Editing a nanobody against ribosome-binding factor A

The target is ribosome-binding factor A from Candidatus Tremblaya phenacola.

Target sequence: MSFEHIKNPLSYKRSISRLKYELLNILSNTEELRDNIITTQNLVLTKDRKRLIVSFSSLFGNINKVARMLSSYSKTICRILYARVNLKGFPRLTFIPVSKS

Starting nanobody, numbered sequentially: EVQLVESGGGVVQPGGSLRLSCVASRIISSLDAMAWYRQTPGNQRDWLATILDDGGTHYADSVKGRFTVSRDNAKNTVYLQMNSLRPEDTALYYCRDLVRDYWGQGTLVTVSS

Co-folded model of the target and the binder:
Amino acid sequence: MSFEHIKNPLSYKRSISRLKYELLNILSNTEELRDNIITTQNLVLTKDRKRLIVSFSSLFGNINKVARMLSSYSKTICRILYARVNLKGFPRLTFIPVSKS
Amino acid sequence: EVQLVESGGGVVQPGGSLRLSCVASRIISSLDAMAWYRQTPGNQRDWLATILDDGGTHYADSVKGRFTVSRDNAKNTVYLQMNSLRPEDTALYYCRDLVRDYWGQGTLVTVSS
Repeated sequence: MSFEHIKNPLSYKRSISRLKYELLNILSNTEELRDNIITTQNLVLTKDRKRLIVSFSSLFGNINKVARMLSSYSKTICRILYARVNLKGFPRLTFIPVSKS
Repeated sequence: EVQLVESGGGVVQPGGSLRLSCVASRIISSLDAMAWYRQTPGNQRDWLATILDDGGTHYADSVKGRFTVSRDNAKNTVYLQMNSLRPEDTALYYCRDLVRDYWGQGTLVTVSS
């Protein structure tokens, strides 16, 4: 008997898509953040499920100021995400700036 | 315990070049998402560049075209090639493991005539 747990790729993809949708909704409806027009380009849940890594860019504003603002709201954002999608493992959010496309 | 060590900082004239290195501890088994930041006295750390596990690179507008981030997985090392240096690039430079949230101790770059 194999003790390997093979993660279902389709279930993972659906979970990431749901998280991306909810995160964009939170960012677009947060008064302090919405005017920066923040987009997320990639979400990666680490294998240990302790971190959700969010690659983001902003259309307006200084990217470093936006990054600091996101970091300061990260616990609140994570709590809202958990309430909406019951995020297993309760990961910490790490926001990484990327270039606009 | 120290997981990231930056090196390669020094004094250089405007228009000069430097290459910074960030050597990761073997505890860091992969360089999935690594970034460079810099800090001037009295200010917060500013993001400069990111390199991702697929080789994708991203740059802040202030350094785009002058700085290049790269990686050598065999040496567990990330580099920042800095060209056309300006006095405003004078700062303490840090590398960061974005996945594990480790920071190096920094390497000082001084651009002065």

Every structure and outcome here is computed, with nothing measured in a lab.

Q: True or false: the nanobody replacements D32->N, R100->Y and D101->G are predicted to cost binding.

A: True. D32 in CDR1 has no stable contact, and R100 and D101 in CDR3 only graze target R51. The candidate cannot be placed reliably on the target, so contacts leave the loss unexplained.

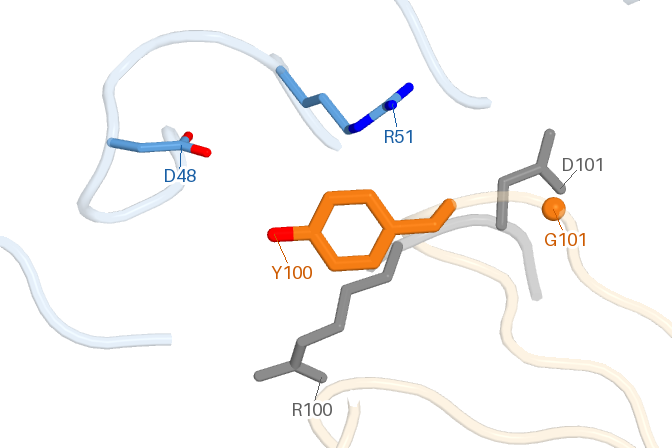
R100->Y and D101->G near target D48 and R51, with old side chains gray, new ones orange and target residues blue. Each close-up shows one of several predicted models, with close polar atoms joined by dashes; the text counts only contacts that most of the models share.

Q: What is the predicted verdict on L52->H, H58->S and Y59->F in CDR2: tighter, looser or the same?

A: Looser, with no dependable pose. L52 has no lasting contact, but H58 rests on target V98 and S99, and both H58 and Y59 hydrogen-bond to S99. Losing the histidine ring may hurt, though it is not tested alone.

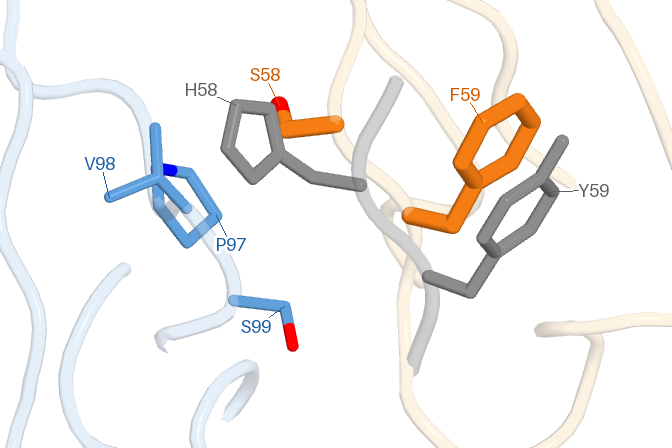
H58->S and Y59->F near target P97, V98 and S99.

Q: Should the candidate with A33->G in CDR1 and G56->A in CDR2 bind worse than the running best?

A: Yes, worse in the prediction. Neither original residue holds a steady contact, and the new placement is uncertain. Moving a glycine could alter loop flexibility, but that is conjecture.

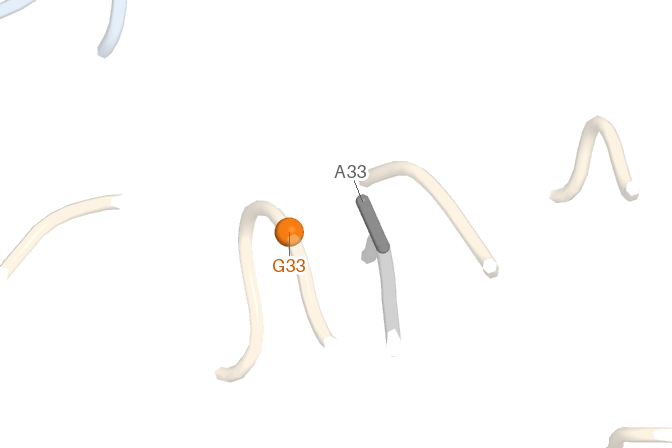
A33->G, with no target residue close enough to draw.

Q: Should I expect T50->Y, L52->I and V99->W to boost binding?

A: No, expect a decline. In CDR2, T50 brushes target P97 and L52 is free; in CDR3, V99 lies against target I53 and bonds through backbone to R51. No convincing pose emerges, perhaps because two large rings crowd the interface.

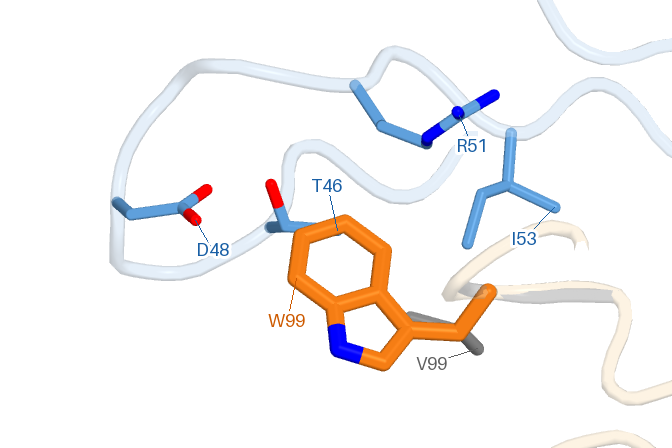
V99->W, laid onto the earlier pose, near target T46, D48, R51 and I53.

Q: How would D53->S in CDR2 and L98->F in CDR3 change engagement?

A: Predicted engagement strengthens greatly, making this the running best. L98 reaches only target I96, whereas F98 covers T94, I96 and P97, a largely nonpolar strand surface suited to a flat ring. Binder T50 also settles on I96, while framework R45 loses its bond to target R68. Binder position 53 makes no stable contact either way, so the ring is the likelier cause, though unproven.

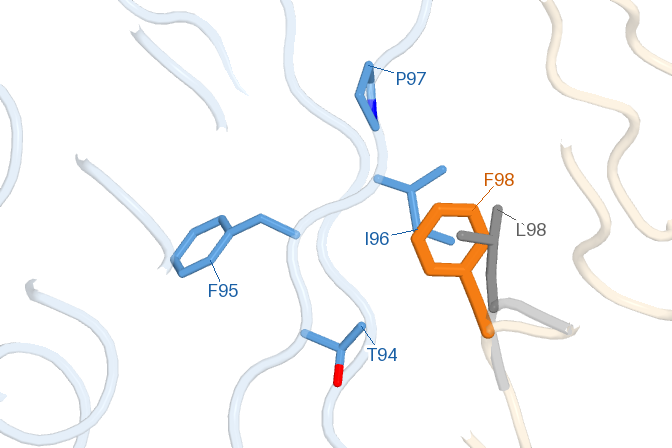
L98->F beside target T94, F95, I96 and P97.

Q: True or false: F98->Q is predicted to lose binding.

A: True. Glutamine keeps only target I96 of the ring's contacts. Binder T50 lets go of target I96 and the P97 backbone, although the R45 bond returns. A flexible amide seems to cover this strand less well than a ring.

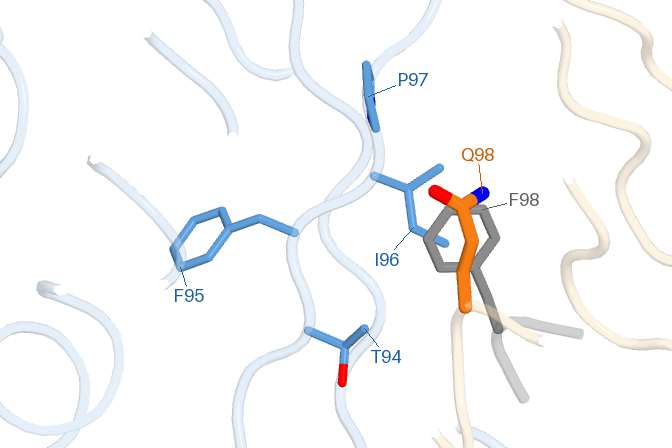
F98->Q beside target T94, F95, I96 and P97.

Q: Tighter, looser or the same with A33->P?

A: Tighter, by prediction, and it becomes the running best. Alanine only skims target I96, while proline's nonpolar ring sits against it and may also stiffen CDR1. Binder L52 gains target V98 as T50 leaves I96.

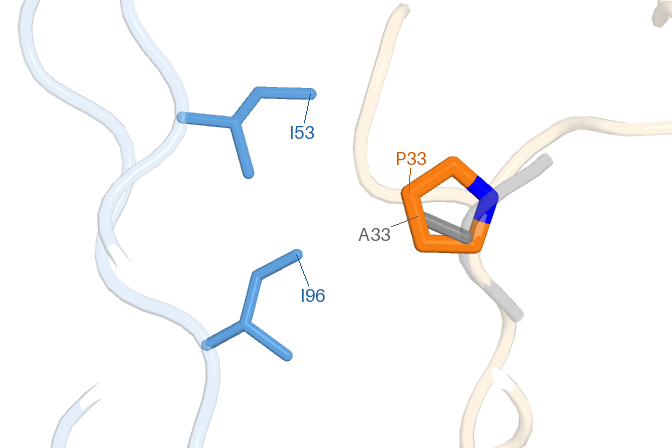
A33->P near target I53 and I96.

Q: Would L52->I, F98->L and V99->Q bind worse than the running best?

A: Yes, the model has them far worse, and the pose moves. I52 gives up target V98, and L98 gives up T94 and P97. Q99 keeps valine's contacts with target T46 and R51. Binder P33 slides from target I96 to I53, while W47 and T50 lose contacts too. The missing ring is one suspect.

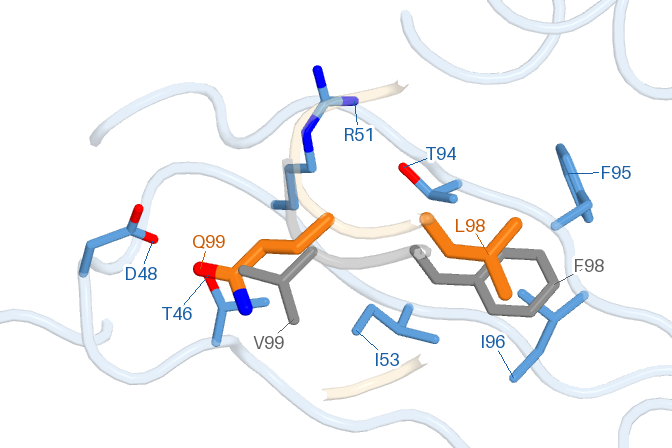
F98->L and V99->Q near target T46, R51, I53, T94 and I96.

Q: Should I expect a boost from F98->Y?

A: No, expect little change, so F98 stays. Tyrosine keeps target T94 and I96 but loses P97, while binder P33 picks up target I53 and T50 regains I96. The ring appears to do the work, with no net benefit from the hydroxyl.

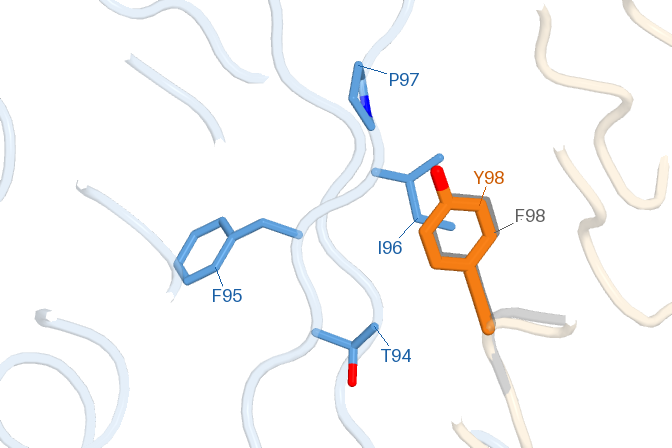
F98->Y beside target T94, F95, I96 and P97.

Q: What would S30->R, P33->A and F98->L do to engagement?

A: They weaken it sharply in the model. CDR1 position 30 has no steady contact either way. A33 loses target I96 and L98 retains only I96, while binder L52 and V99 release target V98 and T46. Undoing the proline and the aromatic ring together probably explains the drop.

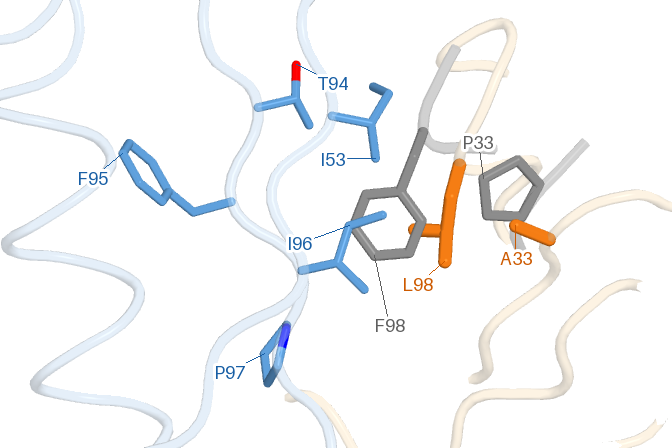
F98->L and P33->A near target I53, T94, I96 and P97.

Q: True or false: P33->A, F98->H and R100->Y are predicted to cost binding.

A: False; predicted binding improves, and all three enter the running best. H98 keeps target I96 and swaps phenylalanine's other packing for hydrogen bonds involving backbone at T94 and F95. A33 touches target I53 instead of I96, which binder T50 and L52 now cover. Framework D46 gains a bond to target N64, and Y100 merely grazes D48 and R51. A ring that also hydrogen-bonds plausibly suits this strand, but no replacement is isolated.

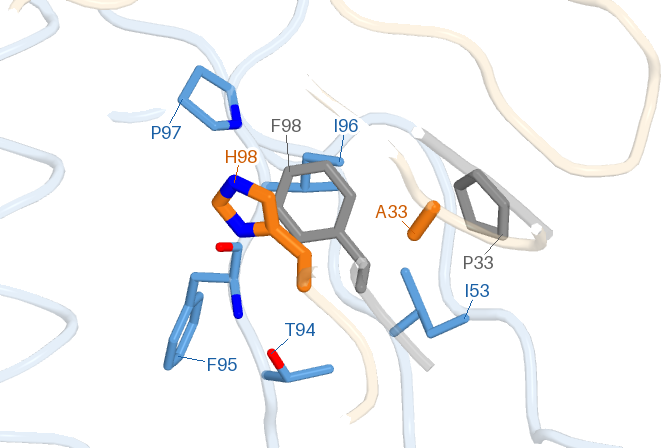
F98->H and P33->A near target I53, T94, F95, I96 and P97.

Q: What is the verdict on V99->E?

A: About the same predicted binding, so valine stays. Glutamate preserves the backbone bond to target R51 and the I53 contact, and adds T46, but brings its negative charge near target D48. Binder D46 loses its N64 bond. Gains and losses may cancel.

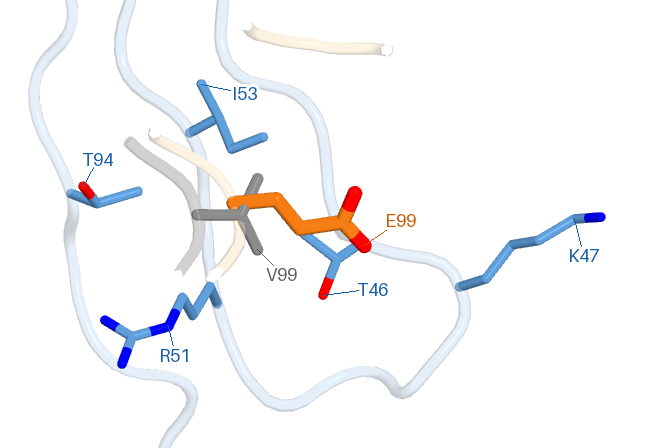
V99->E near target T46, K47, R51 and I53.

Q: Should a candidate with D32->N and L52->F bind worse than the running best?

A: Yes, far worse by prediction. N32 makes only glancing contacts, much like aspartate. F52 adds target V98 to leucine's I96, and binder Y100 bonds to target D48. However, A33 loses target I53 and H98 its T94 bond, so the extra bulk may unseat neighbouring loops.

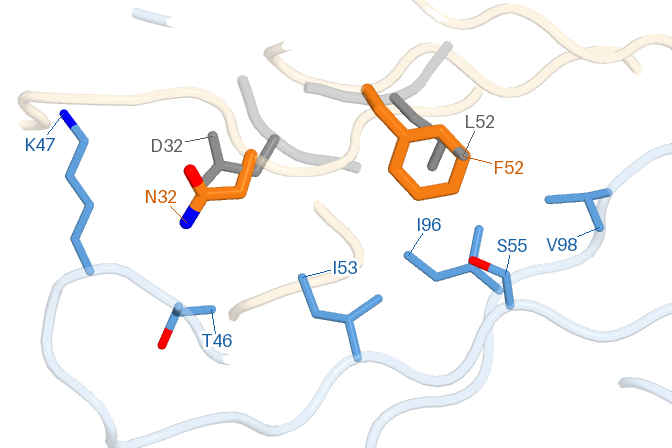
L52->F and D32->N near target T46, K47, I53, I96 and V98.

Q: Should I expect T50->R to improve binding?

A: No, expect a steep decline. Threonine nestles against target I96 and hydrogen-bonds to the P97 backbone. With arginine no trustworthy pose remains, suggesting that a long, charged side chain does not fit here.

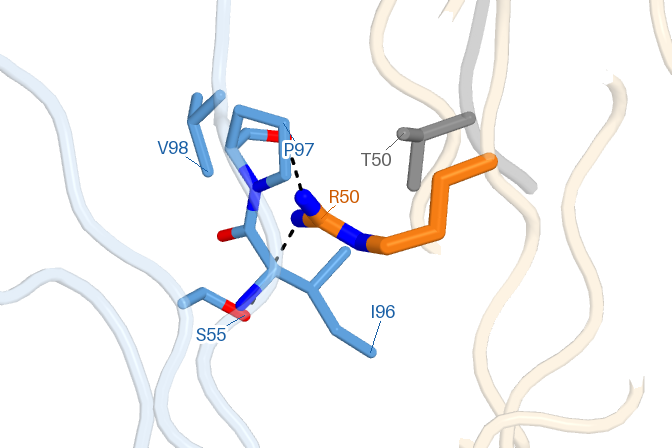
T50->R near target S55, I96, P97 and V98.

Q: How would A33->T affect engagement?

A: Modelled engagement weakens greatly. Threonine meets target I96 in place of I53; binder Y100 gains a bond to target D48, and D46 loses one to N64. Proline helped earlier while touching I96, so that contact alone explains little. The branched, polar side chain may sit poorly between these isoleucines.

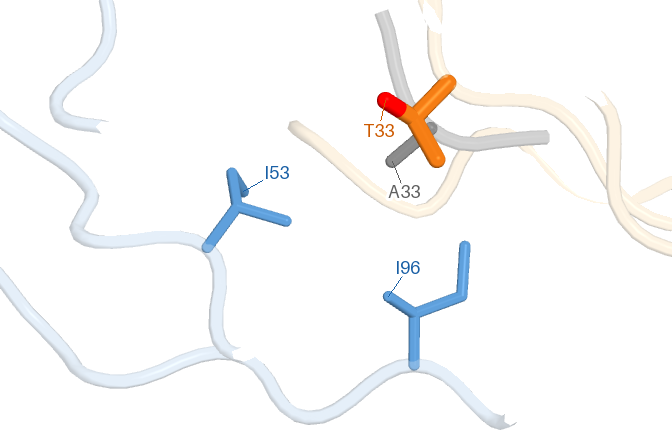
A33->T near target I53 and I96.

Q: True or false: H58->Y and Y59->H would reduce predicted binding.

A: True. Y58 keeps target V98 but loses histidine's packing and hydrogen bond at S99. H59 forms a backbone bond to S99, which tyrosine only brushed, while framework W47 loses target I63. The new bond apparently fails to compensate.

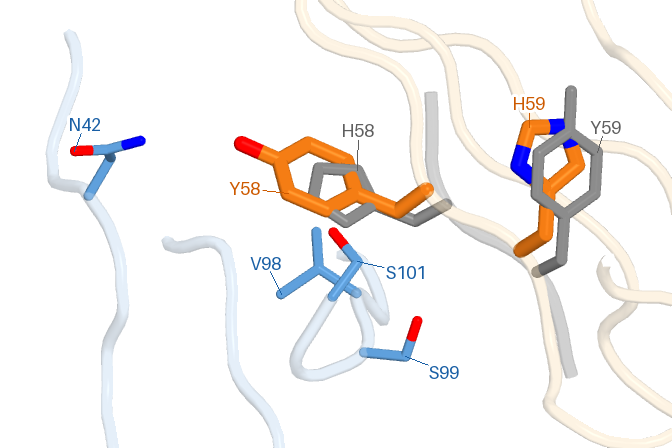
H58->Y and Y59->H near target V98, S99 and S101.

The best design overall carries D53->S, L98->H and R100->Y. It has a confidently modelled interface and is predicted to bind far better than the start.

Final sequence: EVQLVESGGGVVQPGGSLRLSCVASRIISSLDAMAWYRQTPGNQRDWLATILSDGGTHYADSVKGRFTVSRDNAKNTVYLQMNSLRPEDTALYYCRDHVYDYWGQGTLVTVSS

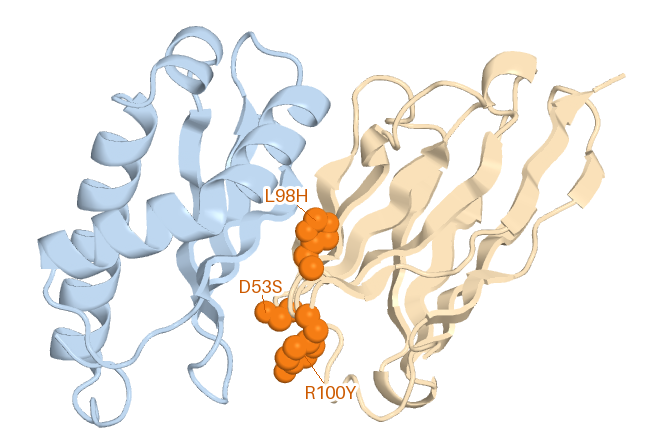
The final complex, with the target pale blue, the binder pale orange and side chains that differ from the start as orange spheres.

The predictions favor a binder that covers the target's stretch from T94 to S99, centred on I96. Binder position 98 does best with a ring: phenylalanine and tyrosine perform alike, and histidine adds hydrogen bonds in the best design. Compact T50 and aliphatic L52 share target I96, while H58 holds V98 and S99. Position 33 suits alanine or, alongside F98, proline. Position 99 bonds through backbone to target R51 and accepts valine or glutamate. Framework Q44, D46 and W47, never varied, supply polar contacts to target N64 and R68 and an aromatic surface against I63 and P97 to S99.

The predictions argue against binder R50, T33 and Q98, each tested alone. Returning to leucine at 98, replacing L52 or replacing H58 also fares poorly, though only in combination with other changes.